# Fitting a nanobody to the helices of a DUF309 protein

The target was a DUF309 domain-containing protein from Sulfurospirillum. The site was a mostly helical surface where hydrophobic side chains lay among lysines and glutamates.

Target sequence: MKAIEHFLEVVSKDEFVEGHEVLEEEWKRLKHTPMFENEAKILKGLINASTALALACKGKKEGAIRVWQTYEKYAPLIQITPSESQALYQKAQKLLAQKYTLYM

Starting nanobody: QVQLVETGGGLVQPGGSLRLSCAASGFTFTNPVDGWARQVPGKGLEWVSYILSSGTVVYQSSVKGRFTISRDNAKSTVYLQMNSLKPEDTAVYYCARLEETRVSGALPYGKVYWGQGTQVTVSS

Modelled complex:
Amino acid sequence: MKAIEHFLEVVSKDEFVEGHEVLEEEWKRLKHTPMFENEAKILKGLINASTALALACKGKKEGAIRVWQTYEKYAPLIQITPSESQALYQKAQKLLAQKYTLYM
Amino acid sequence: QVQLVETGGGLVQPGGSLRLSCAASGFTFTNPVDGWARQVPGKGLEWVSYILSSGTVVYQSSVKGRFTISRDNAKSTVYLQMNSLKPEDTAVYYCARLEETRVSGALPYGKVYWGQGTQVTVSS
């Protein structure tokens, strides 16, 4: 199972701390490889979105808003970066928007 | 009708500079994201830089410190100042525009609109 597929699964269950953890290993692997720079930034954005939702669930809304801004910064890359996982990243964006409405 | 028109490409020696312009017309976007991508010979399309509606800029690491994106909202024009050009910067450069959305349940950013492209050639 790809890390992004696991992310979709756990975030759909409101397991936002797990959402961060699931992508962290893949992000670490990609961030030092120039060929995958944009995909690493996409993952950094998704990790921060999940962290923001976790903070919101703990009542830390100010911190959640600031962390969510990192996701917003990198979210355009999902539309404009060719990737085998592009459709899965777009699905994650849609899921995160739904969770944002529920918890932020 | 919406339109993006690039200008400013050309032939330049290594170490030289060029400034690309992208004039946007016909858009009614509230929160535009404007950017530049390039098609390098033998490679796929890659993003170079974009500027959010907030003014926040993002750069590909290979161009950071050499390229500067800016936007003049009064002229509906986006610029890419390219300094210290290298042969590997040779590409067709496209400007792009999309709308930033935060609405739950809507498609994120919607459609990407592209210009026609302008050739940049860095060669001795």

All structures and binding changes here were predicted by computation, not observed. Residues are numbered sequentially along each chain, without an antibody scheme. Edits were always to the nanobody, and each variant was compared with the template, the best design so far.

## CDR2 and CDR3 around the target's Pro76

The first variant was Tyr50Ile/Leu52Glu/Tyr59His, all in CDR2. Tyr50 had hydrogen-bonded to the target's Lys73 backbone and packed against Pro76, Leu77 and Ile80. Leu52 had grazed that patch, and Tyr59's backbone had bonded to target Lys41. Predicted binding was severely impaired, with no reliable pose to show why.

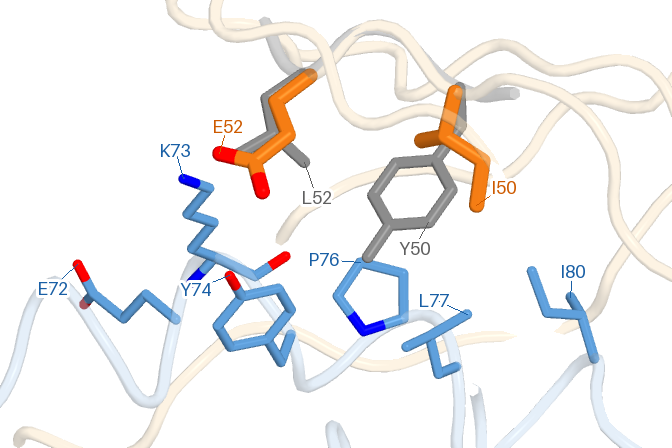
Tyr50Ile/Leu52Glu overlaid on the template's pose near target Lys73 and Pro76, with old side chains gray, new ones orange and target residues blue. Here and below, any dashes link polar atoms that lie close in one sampled model; the text follows the consensus of the predictions, so the two can differ.

Tyr50Gly/Ser104Ala changed the same tyrosine and a CDR3 serine that had hydrogen-bonded to target Thr101. The pair was predicted to impair binding greatly and gave no dependable complex. Losing both the ring and the serine hydroxyl may have been too costly.

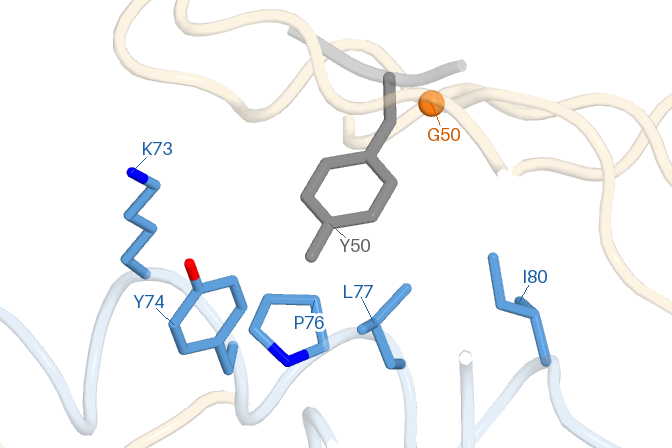
Tyr50Gly beside target Pro76, Leu77 and Ile80.

Val57Glu/Ser104Asn/Val112Tyr replaced that serine and two peripheral valines, Val57 near target Lys73 and Val112 near target Gln79 and Ile80. Modelled binding was sharply impaired. Without a trustworthy pose, the cause stayed open.

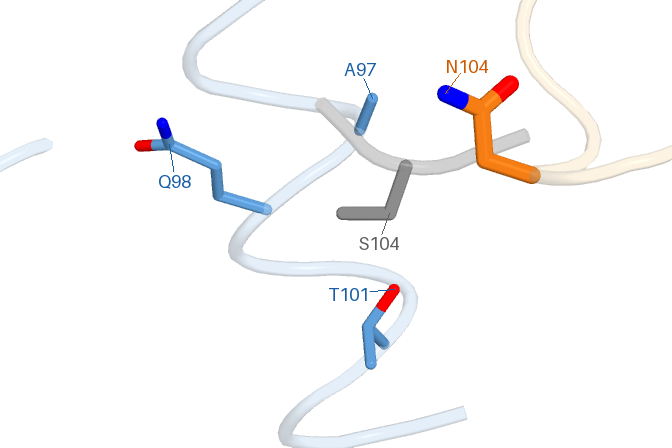
Ser104Asn overlaid on the template's pose near target Ala97 and Thr101.

Tyr50Ile/Tyr109Leu exchanged two rings for aliphatic side chains. In CDR3, Tyr109 had rested on the target's Ala75 and Pro76. Predicted binding was essentially unchanged. Ile50 lost the hydrogen bond but still covered target Leu77 and Ile80, while Leu109 met target Gln93. Hydrophobic packing, with small shifts elsewhere, apparently compensated.

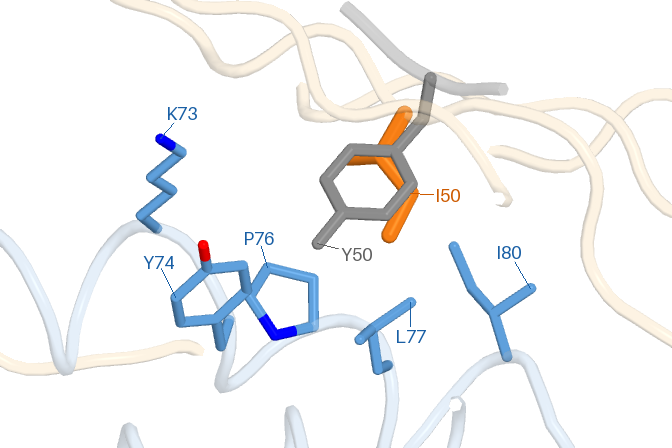
Tyr50Ile beside target Leu77 and Ile80.

Tyr50Arg/Leu52Tyr/Pro108Asp combined CDR2 edits with replacement of a CDR3 proline that had leaned on target Gln93. A large impairment was predicted, and the nanobody could not be placed reliably. Arginine may have suited the hydrophobic patch poorly, though it was not tested alone.

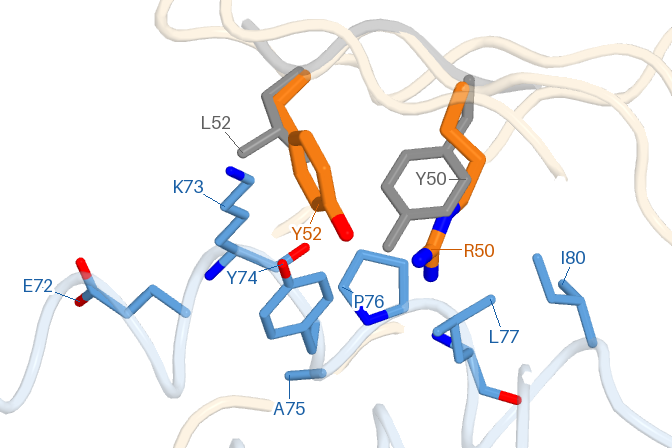
Tyr50Arg/Leu52Tyr overlaid on the template's pose near target Pro76 and Leu77.

Tyr50Asp/Val57Trp/Tyr59Thr altered CDR2 where it had met the target's Pro76, Lys73 and Lys41. This was predicted to impair binding heavily, leaving the pose unresolved. Burying aspartate's charge was one possible cost.

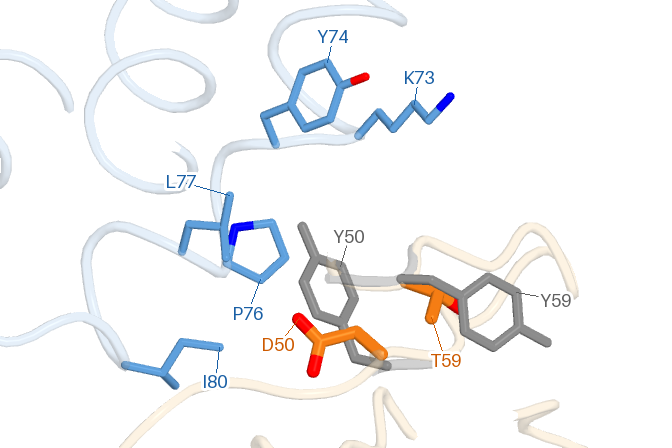
Tyr50Asp/Tyr59Thr overlaid on the template's pose, with target Lys73 and Leu77.

Arg102Tyr/Ser104Ile replaced the CDR3 residues that had formed a salt bridge to target Glu72 and a hydrogen bond to target Thr101. Computed binding held about level. Neither new side chain kept a steady contact, while Tyr109's backbone gained a bond to target Gln79. The old polar links therefore seemed replaceable.

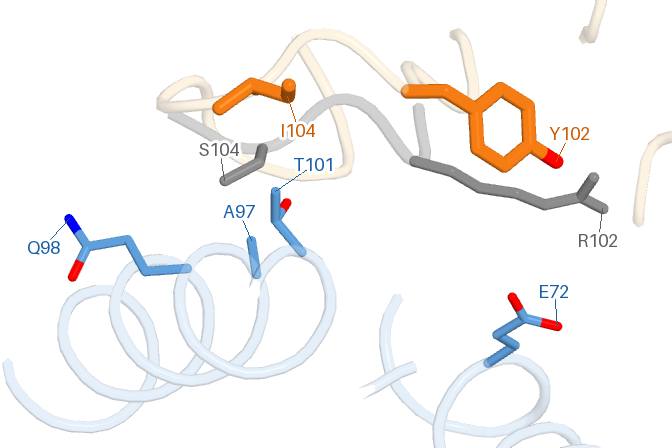
Arg102Tyr/Ser104Ile with target Glu72 and Thr101.

Leu52Phe/Tyr109Leu changed two residues bordering target Pro76. It was predicted to impair binding severely, and no convincing pose emerged. Since Leu109 had been tolerated alongside Ile50, suspicion fell on the bulkier Phe52.

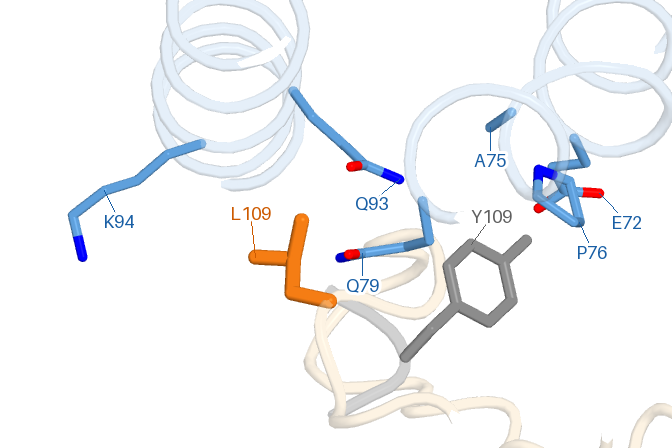
Tyr109Leu near target Ala75, Pro76 and Gln93.

Val58Tyr/Tyr109Lys altered the same tyrosine and a CDR2 valine that had packed against target Lys73. Predicted binding suffered greatly. No reliable structure was available to separate the effects of added bulk and added charge.

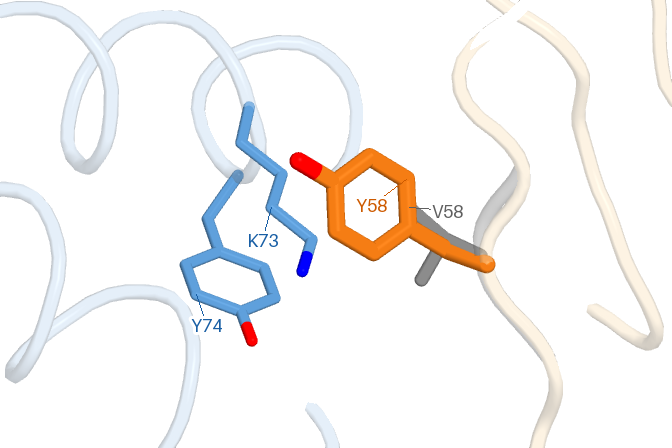
Val58Tyr overlaid on the template's pose beside target Lys73 and Tyr74.

Tyr50Phe/Leu52Asp removed the hydroxyl that had bonded to target Lys73 and replaced the leucine that had brushed target Glu72. The prediction was a major impairment, with the pose uncertain. Repulsion between Asp52 and that glutamate may have contributed.

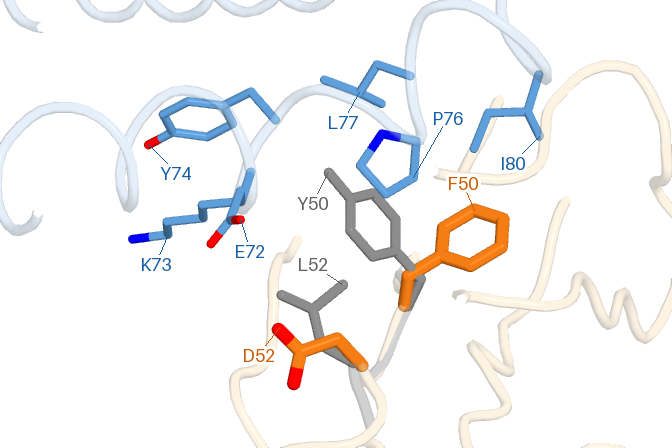
Tyr50Phe/Leu52Asp overlaid on the template's pose near target Glu72 and Lys73.

## The middle of CDR3

Ser104Gly/Leu107Val shortened the serine bonded to target Thr101 and a leucine that had lacked a lasting contact. The pair was predicted to improve binding greatly and became the template. Val107 nestled against the target's Tyr71, Glu72 and Ala75, and Ala106's backbone bonded to that glutamate, which lost its salt bridge to Arg102. Gly104 only skimmed the surface. Glycine's flexibility and valine's compactness may together have let the loop settle closer.

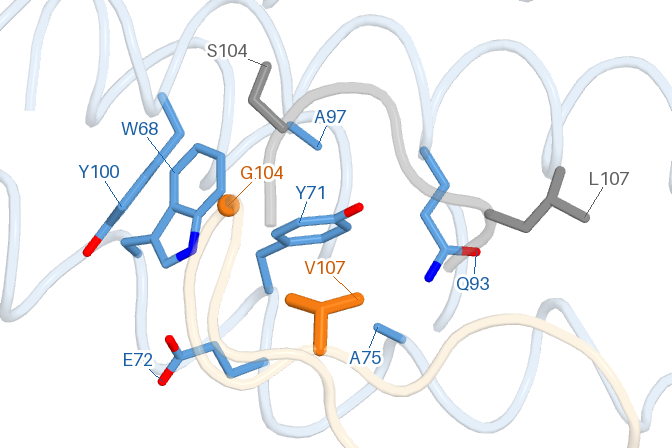
Ser104Gly/Leu107Val near target Tyr71, Glu72 and Ala75, with the old binder overlaid on the new pose.

Gly105Asp/Val107Leu/Gly110Ser reversed the valine edit and replaced glycines lying lightly against the target's Glu72 and Gln79, respectively. Modelled binding was impaired. None of the new residues held a contact, and Ala106's backbone bond disappeared, suggesting that larger side chains unseated the loop.

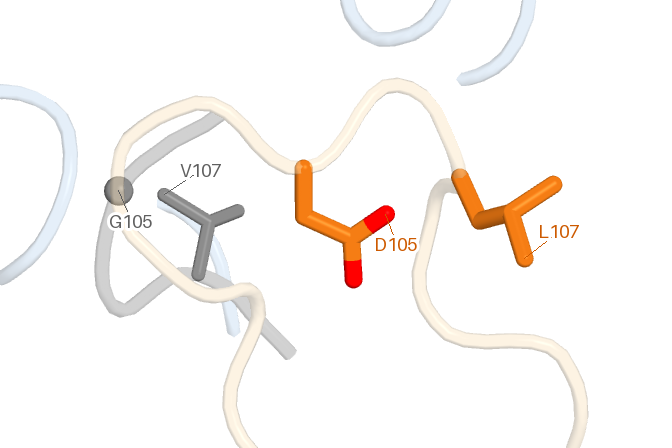
Val107Leu/Gly105Asp with the old binder overlaid on the new pose and no target residue close enough to draw.

Val33Gln/Gly104Asp changed a CDR1 valine resting on target Pro76 and the glycine near target Ala97 and Tyr100. It was predicted to impair binding strongly. Gln33 scarcely reached the proline, and Ala106 again lost its bond. Poorer packing, an altered loop shape or both could have been responsible.

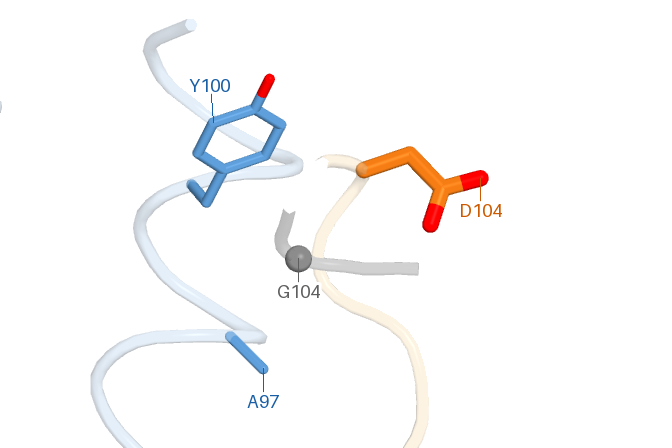
Gly104Asp near target Ala97 and Tyr100.

## The flanks at the target's Lys41 and Gln93

In Val58Asp/Pro108Leu/Lys111Gln, the old valine had contacted target Lys73 and Tyr74, the proline had met target Pro76 and Gln93, and the lysine had no steady partner. Predicted binding improved, and all three edits entered the template. Asp58 kept the packing and added a salt bridge to target Lys41, while Leu108 lay against target Gln93 and Lys94. Gln111 remained unengaged. Charge pairing and new packing plausibly outweighed the loss of Ala106's backbone bond, though no edit was isolated.

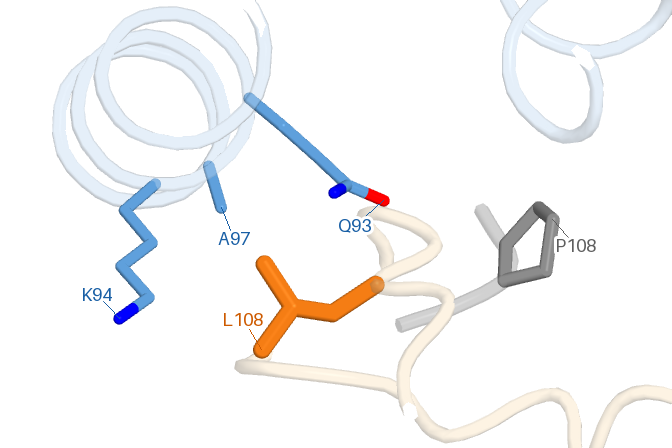
Pro108Leu beside target Gln93 and Lys94, with the old binder overlaid on the new pose.

## Side chains over the target's Pro76 and Ala97

Leu52Trp/Ala106Leu/Tyr109His replaced two residues covering target Pro76 and an alanine set against target Ala97 and Tyr100. Computed binding was badly impaired, with no credible pose. Crowding by tryptophan or leucine was a possible cause.

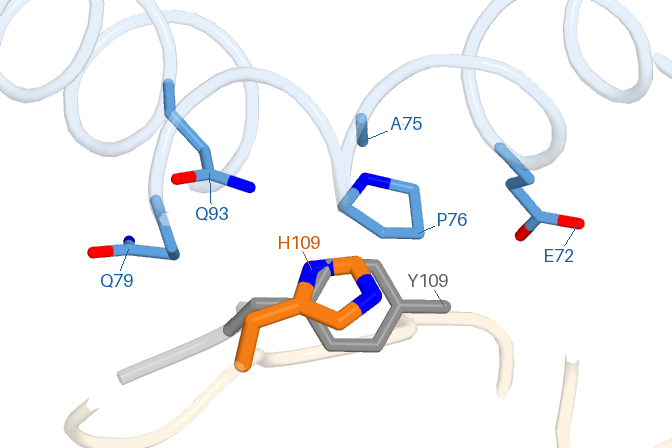
Tyr109His near target Ala75, Pro76 and Gln93.

Leu52Val/Ala106Leu shortened the side chain on target Pro76 and enlarged the same alanine. This too was predicted to impair binding greatly. Val52 hardly reached the proline, and Leu106 packed against target Ala97 but not Tyr100. Both edits were hydrophobic, so shape probably mattered.

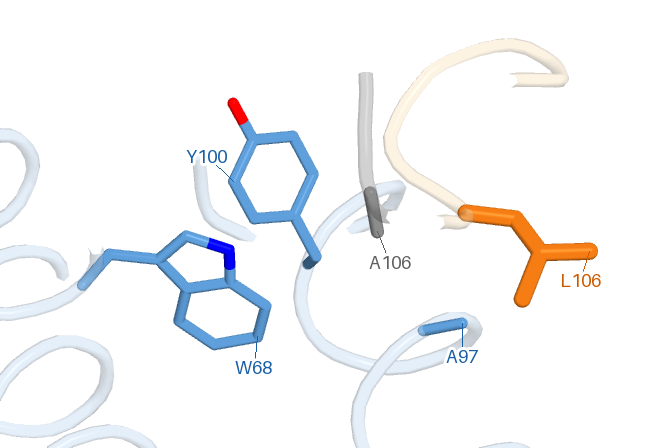
Ala106Leu near target Trp68, Ala97 and Tyr100.

Leu98Ser/Gly104Thr/Tyr109Val lay wholly in CDR3. Leu98 had spanned the target's Pro76, Gln79 and Ile80, Gly104 had grazed its Thr101, and Tyr109 had covered its Ala75 and Pro76. A steep impairment was predicted. Thr104 gained packing on target Thr101, but Ser98 lost contact and Val109 held only the proline. A thinner hydrophobic cover was the likely cost.

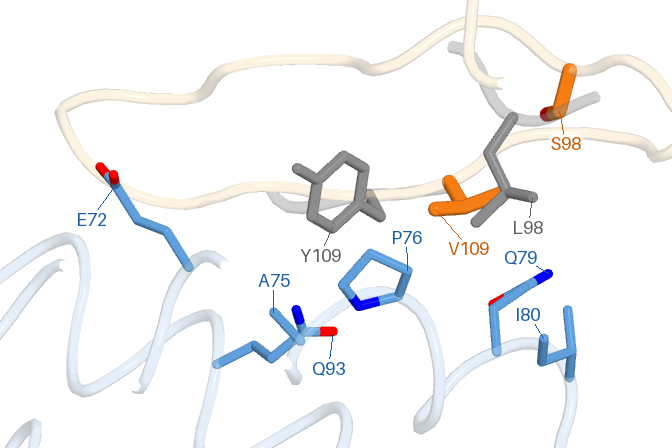
Tyr109Val/Leu98Ser around target Pro76, Gln79 and Ile80.

Tyr50His/Leu52Val/Leu98Glu changed residues that had all pressed on target Pro76. Predicted binding was severely impaired, and the pose was unreliable. Shorter or more polar side chains presumably made poor partners for the proline's nonpolar ring.

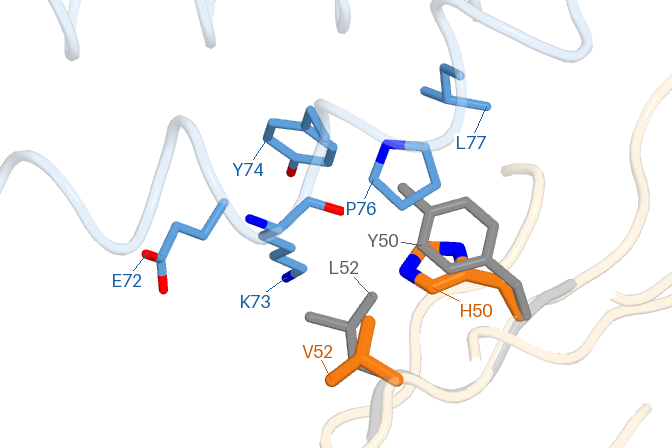
Tyr50His/Leu52Val overlaid on the template's pose near target Lys73 and Pro76.

## The whole interface

The best design carried Val58Asp/Ser104Gly/Leu107Val/Pro108Leu/Lys111Gln. It was predicted to bind far better than the start, with a confidently modelled interface.

Final nanobody: QVQLVETGGGLVQPGGSLRLSCAASGFTFTNPVDGWARQVPGKGLEWVSYILSSGTVDYQSSVKGRFTISRDNAKSTVYLQMNSLKPEDTAVYYCARLEETRVGGAVLYGQVYWGQGTQVTVSS

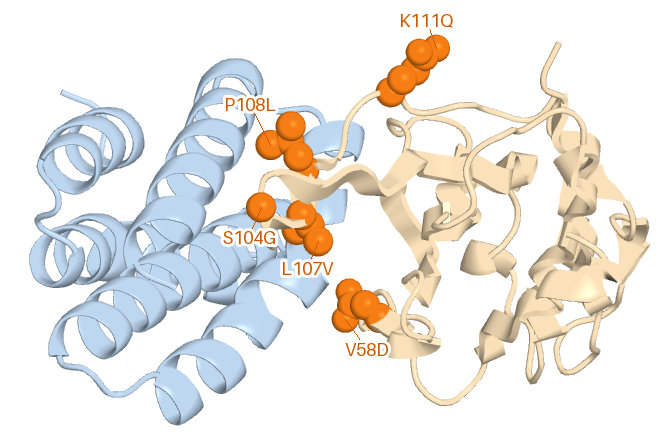
The final complex, with the target pale blue, the binder pale orange and side chains that differ from the start as orange spheres.

The predictions favored a hydrophobic cover over the target's Pro76, Leu77 and Ile80, supplied by the nanobody's Val33, Trp47, Tyr50, Leu52, Leu98, Tyr109 and Val112. Polar links bordered it: Asp58 and the Tyr59 backbone to target Lys41, Ser61 to target Glu37, and Arg102, paired again in the final model, to target Glu72. In CDR3, they favored glycine at 104, compact residues at 105 to 107, and leucine at 108 against target Gln93 and Lys94.

They disfavored variants with charge at nanobody positions 50, 52, 98 or 109, or with extra bulk at 106. Every variant that replaced Leu52 fared much worse, whereas the aliphatic pair Ile50/Leu109 was tolerated. Because edits always came in groups, these preferences were firmer for combinations than for any single residue.